# Mutating a minibinder against an actinomycete NUDIX hydrolase

A loop leucine, lying near a strand available for backbone pairing, was the landmark of this site on a NUDIX hydrolase from Actinomycetes. The binder was an 89-residue minibinder. All structures and outcomes here were computed, and none was tested experimentally.

Target sequence (possibly one domain of the protein): MVWREYSQQHREAVAAGAPEAKLANSLVVGGSAIVVDDQGRFLLERRRDNGKWGIPGGGMQIGEWFEDCVVREIHEETGLDVRVDRIVGVYSNPSHVMVYADGERRQEFTICCACTIVGGELRASEESLDVAFVAFEDLDALDFHESGRQRITDYLAGGPPVLR

Starting binder: GKSFYLIFENSKGEKIELDYIFPPDYENMTDDEVEKFAQILADQSQNIAEEYGHDLQDIIEQVKGYIEKYKDDPLISLLLNFLLSLLQQ

In silico complex, binder last:
Amino acid sequence: MVWREYSQQHREAVAAGAPEAKLANSLVVGGSAIVVDDQGRFLLERRRDNGKWGIPGGGMQIGEWFEDCVVREIHEETGLDVRVDRIVGVYSNPSHVMVYADGERRQEFTICCACTIVGGELRASEESLDVAFVAFEDLDALDFHESGRQRITDYLAGGPPVLR
Amino acid sequence: GKSFYLIFENSKGEKIELDYIFPPDYENMTDDEVEKFAQILADQSQNIAEEYGHDLQDIIEQVKGYIEKYKDDPLISLLLNFLLSLLQQ
Repeated sequence: MVWREYSQQHREAVAAGAPEAKLANSLVVGGSAIVVDDQGRFLLERRRDNGKWGIPGGGMQIGEWFEDCVVREIHEETGLDVRVDRIVGVYSNPSHVMVYADGERRQEFTICCACTIVGGELRASEESLDVAFVAFEDLDALDFHESGRQRITDYLAGGPPVLR
Repeated sequence: GKSFYLIFENSKGEKIELDYIFPPDYENMTDDEVEKFAQILADQSQNIAEEYGHDLQDIIEQVKGYIEKYKDDPLISLLLNFLLSLLQQ
């Protein structure tokens, strides 16, 4: 069995056999960061593709360590340099799927980390309309995805890492 | 790039969110590629409605809202109108 035939057969078996398999055919590990300034405000980005605010982060690349993925994504999206301090939680909602024109249907899977700013200068990327530090009480004024609110709430609770 | 999302909700209040992501160079998509993408979206919506008991009329209303929102984008408008046509069959 050649690699292409094996990989295709595996994806077809998942799609045929599991209830959630009809929604998604792909998993990519994502990393996201809770970054707080000295006033307790949260680093958010406003996405160019849909105009919604959210916690910065992105997909892991082949060959990189997960911690490096988080650091790279925050720098690329916001200009800030961060150190990863701890895991806030793992967020794996099989009912939230990103659908691409090439036929990829990517299920949500992200690990959210608490991070400390160690350098850099805040600026928007090409993929964002805006980046800003926003106080928790001001989140209701934004078009802000509820998954991001859950992650901030989990961070503020201060307990062991959550599984969501 | 551009994206939009559809929210499906069953009678138990359980939600499915599908975020539809156009490629960065989506303006270069042909009409056939746009039609194929619209067919994928329609098939997914119909499958979710069948399996989870969701009302397609709610999805049709969301699509109509996006048609107004993206009326100045020819390719996204083409996709959304194909999608709407397929859902109303």

That leucine, target Leu23, contacted binder Ile16 and Ile48. The binder's second strand paired with target Ser95, Val97 and Val99, while its first strand met target Asp49. Each step below was made on the template, meaning the best design so far, and compared with it.

## Step 1: I48M

I48M, in the binder's first helix, was predicted to impair binding. Ile48 had rested against target Leu23, whereas the methionine variant could not be placed reliably. A branched, less flexible side chain may fit that leucine better. Ile48 stayed.

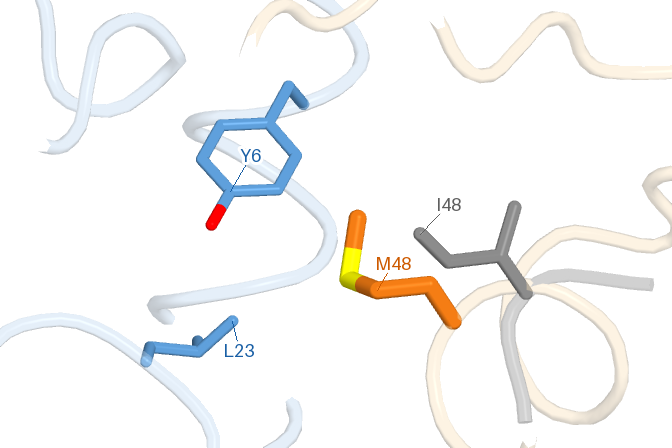
I48M near target Tyr6 and Leu23, with the old side chain gray, the new one orange and target residues blue. Each close-up shows one of several predicted models, with close polar atoms joined by dashes; the text follows the consensus of the predictions, so the two can differ.

## Step 2: Q44M and E51D

Together, Q44M and E51D underperformed badly in silico and were dropped. Both original residues sat in the first helix, where Gln44 grazed target Leu23, Val99 and Arg105, and Glu51 grazed target Pro19 and Lys22. No dependable complex emerged. Such light contacts did not explain the loss, and neither mutation could be blamed alone.

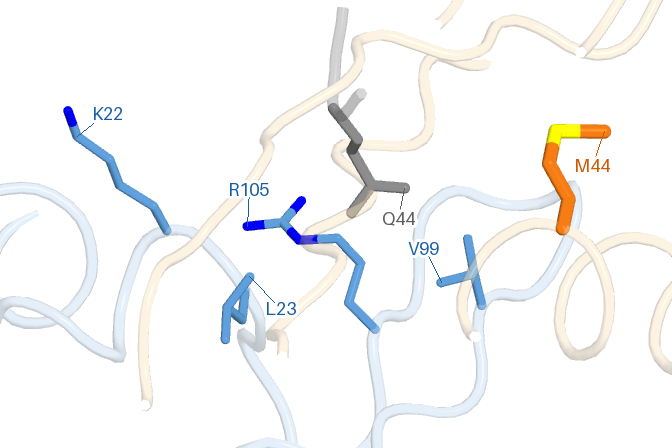
Q44M in an overlay with target Lys22, Leu23, Val99 and Arg105.

## Step 3: E51N

E51N was predicted to improve binding and entered the template. Asn51 only brushed target Ala21, instead of Pro19 and Lys22, but binder Gln44 now lay against target Leu23 and hydrogen-bonded to its backbone. Binder Leu18 switched from target Val97 to Val99, and binder Glu17 lost its packing against target His145. The shorter, neutral side chain may have let the helix settle against the target loop.

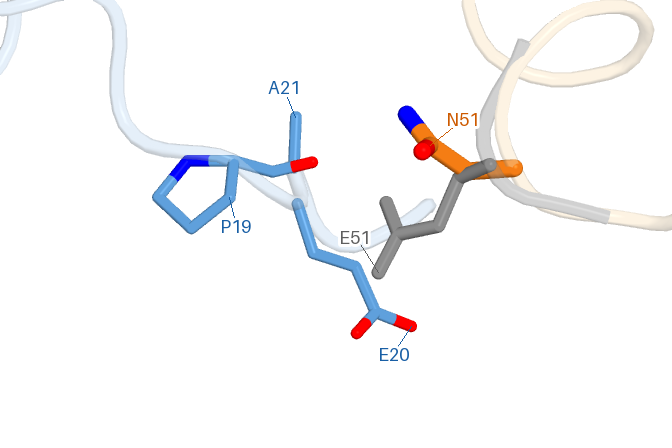
E51N in an overlay with target Pro19, Glu20 and Ala21.

## Step 4: I16F

On the second strand, I16F was predicted to be strongly deleterious. Ile16 had contacted target Leu23, and with phenylalanine no credible binding mode remained. The ring was plausibly too bulky for the space beside that leucine, so the template kept isoleucine.

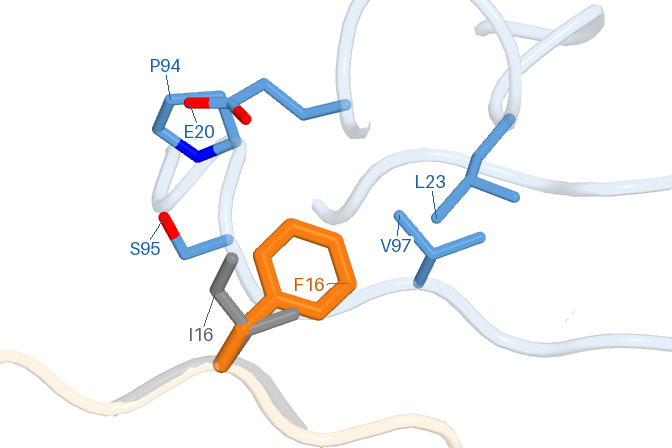
I16F with target Glu20, Leu23, Pro94, Ser95 and Val97.

## Step 5: Y20V and P23I

Combining Y20V with P23I was predicted to weaken binding greatly. Tyr20, on the second strand, had leaned on target Val99, while Pro23, in the following loop, skimmed target Ala101. The variant's placement was uncertain. Losing the aromatic surface or the proline's backbone restraint could have mattered, but this step could not separate them. The pair was discarded.

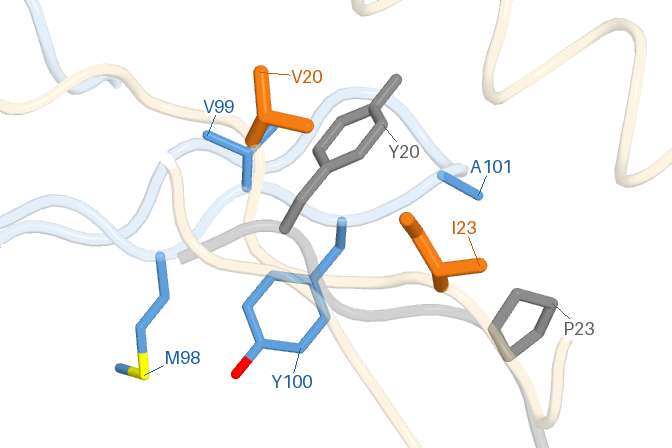
Y20V and P23I in an overlay with target Met98 through Ala101.

## Step 6: Q44K

Q44K underperformed the template by a wide margin in silico and was rejected. Gln44 had both packed against target Leu23 and bonded to its backbone, while the lysine variant had no trustworthy docking arrangement. Lysine cannot accept a hydrogen bond as an amide can, and its charge may have been unwelcome near target Arg105.

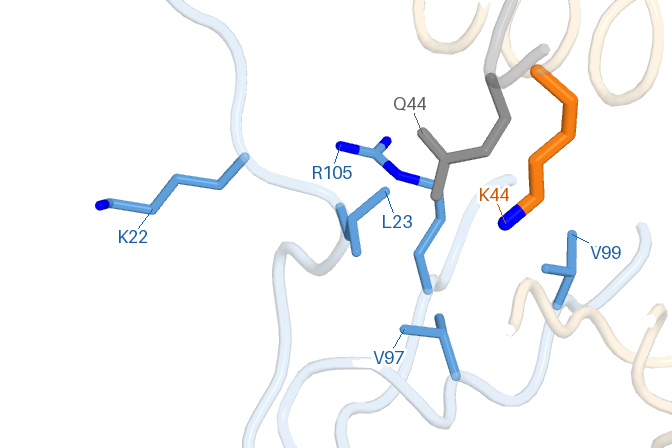
Q44K in an overlay with target Lys22, Leu23, Val97, Val99 and Arg105.

## Step 7: S3R

S3R, on the first strand, was predicted to impair binding severely. Ser3 had shared a backbone hydrogen bond with target Asp49. Arginine could in principle keep that bond, yet no reliable complex formed, suggesting that its bulk or charge fitted poorly near target Lys52. Serine was retained.

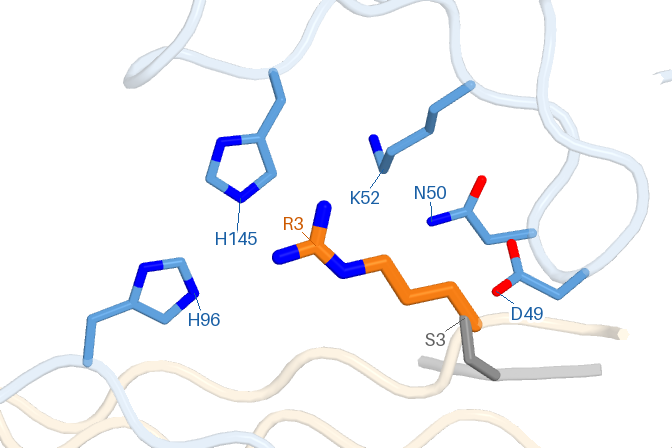
S3R in an overlay with target Asp49, Asn50, Lys52, His96 and His145.

## Step 8: F37E

F37E, in the first helix, was predicted to be neutral. Phe37 had covered target Val99, Tyr100 and Ala101. Glutamate reached only Ala101, and binder Gln44 lost its packing against target Leu23. The ring's broad contact apparently contributed less than it seemed to, although the template kept it.

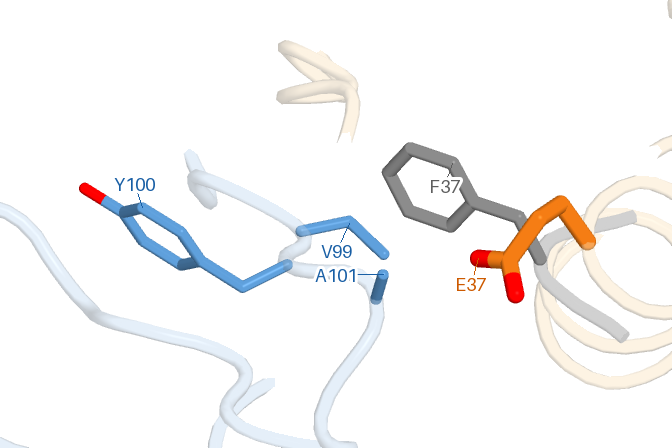
F37E beside target Val99, Tyr100 and Ala101.

## Step 9: E17L

E17L, on the second strand, was predicted to weaken binding sharply. Leucine preserved the backbone pairing with target Ser95 and Val97 and the packing against His96. It also reached target Trp3, but could not make glutamate's hydrogen bond to His145.

The binder shifted, losing the bonds from its Ser3 to target Asp49 and from its Gln44 to target Leu23, along with the contact between its Leu18 and target Val99. Glutamate's polar contact may therefore have helped orient the whole binder. Glu17 stayed.

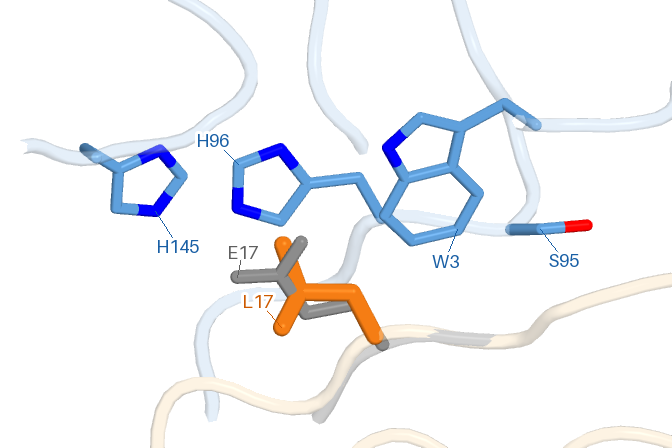
E17L in an overlay with target Trp3, Ser95, His96 and His145.

## Step 10: Q44V

Q44V was predicted to be highly deleterious and was not kept. The bound arrangement became uncertain, and valine had no polar group to replace glutamine's bond to the target Leu23 backbone. Together with the lysine result, and less cleanly the methionine one, this suggested that both the reach and the neutral amide of Gln44 mattered.

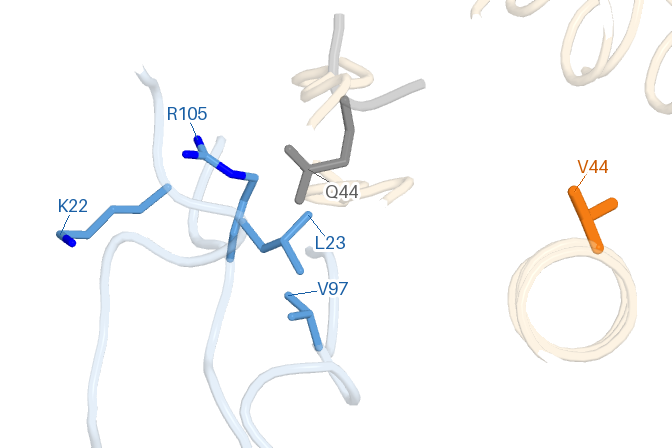
Q44V in an overlay with target Lys22, Leu23, Val97 and Arg105.

## Step 11: I21W

I21W, on the second strand, left predicted binding about the same. Like isoleucine, tryptophan paired with the backbone of target Val99 and lay against Tyr100. It added a contact with target Asp49, while binder Leu18 lost its contact with target Val99. There seemed to be room for a large ring but no net reward, and Ile21 remained.

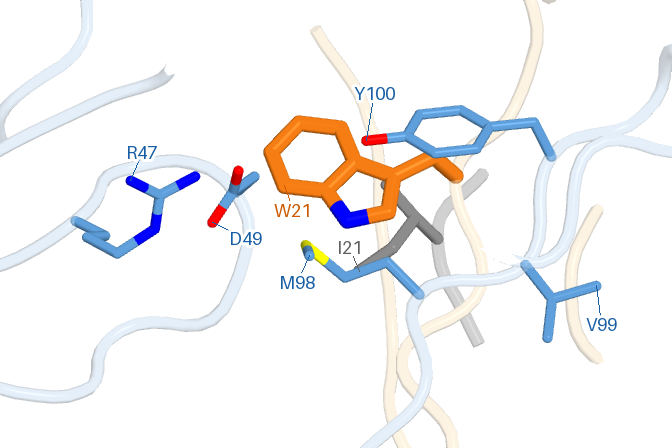
I21W with target Arg47, Asp49, Met98, Val99 and Tyr100.

## Step 12: Y5E and Y52F

The pair Y5E and Y52F outperformed the template in silico, and both were carried forward. On the first strand, Tyr5 had rested against target Lys52, which Glu5 scarcely reached. In a binder loop, Tyr52 had contacted target Leu23 and hydrogen-bonded to the backbones of Ala21 and Leu23. Phe52 gave up those bonds and spread across target Ala21, Lys22 and Leu23. Binder Leu18 and Gln44 lost their packing against target Val99 and Leu23, respectively.

Removing the hydroxyl may have seated the ring better, and glutamate may have complemented the lysine's charge. Neither mutation was tested alone, so the credit belonged to the pair.

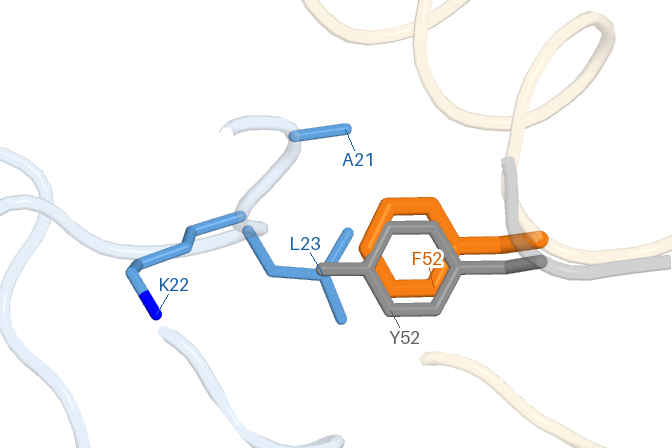
Y52F beside target Ala21, Lys22 and Leu23.

## Step 13: I21H

I21H was predicted to be neutral, so the template was unchanged. Histidine kept the backbone bond to target Val99 and the contact with Tyr100, and also met Met98. Binder Asn47 gained a hydrogen bond to the backbone of target Glu20. As with tryptophan, added contacts brought no clear gain, suggesting that this position worked mainly through its backbone.

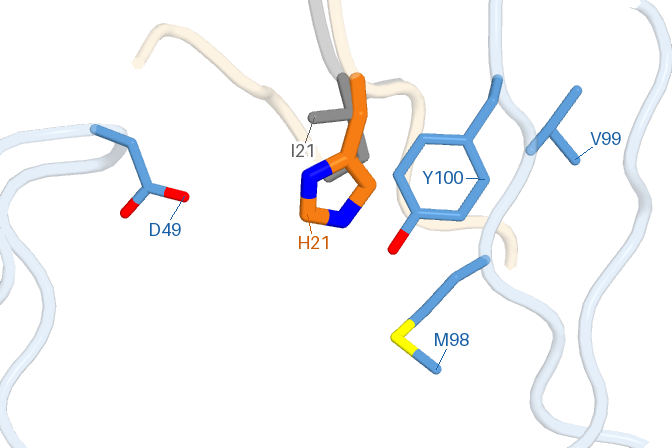
I21H with target Asp49, Met98, Val99 and Tyr100.

## Step 14: Y20V

On its own, Y20V was predicted to strengthen binding and joined the template. Valine made only glancing contact with target Val99, where tyrosine had packed, but binder Leu18 regained its place against that residue. Hydrogen bonds also appeared from binder Glu5 to target His145 and from binder Glu17 to target His96.

A small, strand-favoring side chain may have let its neighbors fit more closely. The result cast suspicion on P23I in step 5, although the template had changed in between.

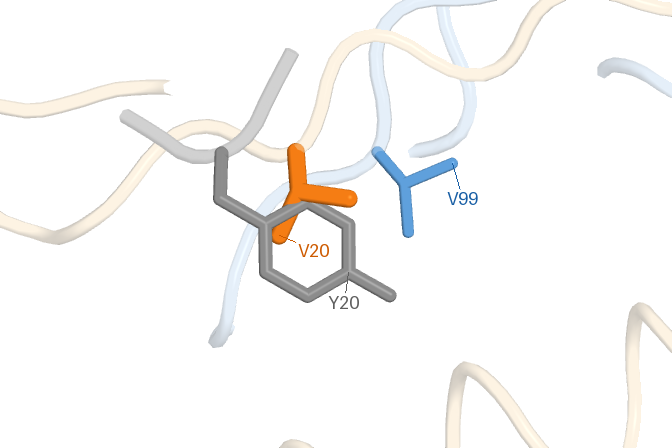
Y20V beside target Val99.

## Step 15: F37L

F37L performed on a par with the template in silico and was not adopted. Like glutamate earlier, leucine kept the contact with target Ala101 and gave up those with Val99 and Tyr100. Two chemically different replacements thus suggested that the aromatic ring was dispensable.

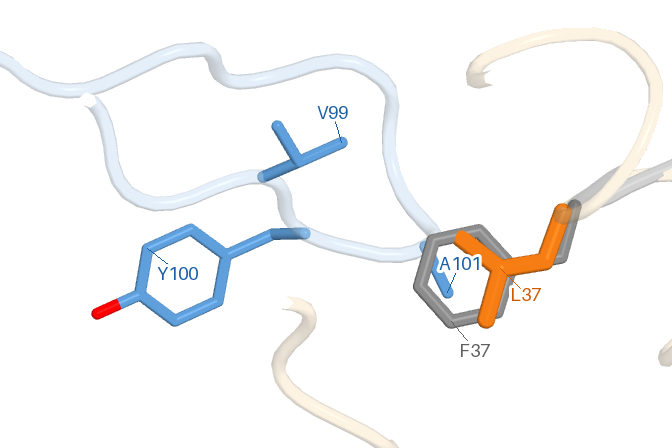
F37L beside target Val99, Tyr100 and Ala101.

## The resulting design

The best design came from step 14 and carried Y5E, Y20V, E51N and Y52F. It far outperformed the starting binder in silico, and its interface was predicted with confidence.

Final binder: GKSFELIFENSKGEKIELDVIFPPDYENMTDDEVEKFAQILADQSQNIAENFGHDLQDIIEQVKGYIEKYKDDPLISLLLNFLLSLLQQ

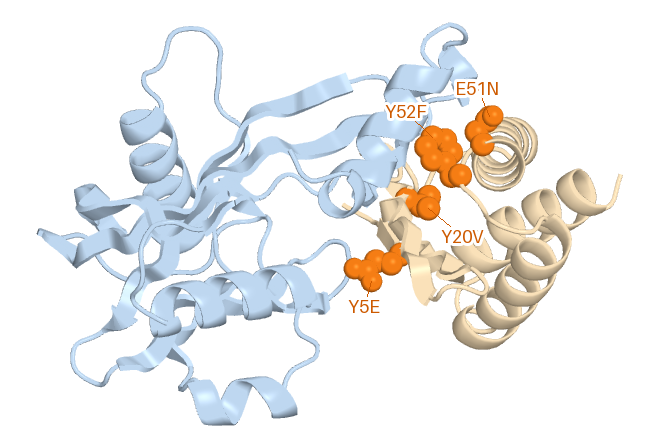
The final complex, with the target pale blue, the binder pale orange and side chains that differ from the start as orange spheres.

## What this target wants from a binder

The predictions favored a binder strand paired with target Ser95, Val97 and Val99 through the backbones of binder Glu17, Asp19 and Ile21. Acidic side chains suited the nearby histidines: binder Glu17 and Asp19 bonded to target His96, and binder Glu5 to target His145. Valine was preferred to tyrosine at binder position 20, with Leu18 covering target Val99. A small serine at binder position 3 suited target Asp49.

Around target Leu23, the predictions favored binder Ile16 and Ile48, along with Phe52, which was tested only with Glu5. Neutral amides suited the helix, where Gln44 bonded to target Arg105 and the Leu23 backbone, and Asn51 rested on target Ala21.

Binder positions 21 and 37 tolerated the replacements tried. The changes to avoid, on these predictions, were an aromatic ring at 16, methionine at 48, arginine at 3, a nonpolar replacement for Glu17 and loss of the Gln44 amide. Replacing Pro23 remained suspect, but was never tested alone.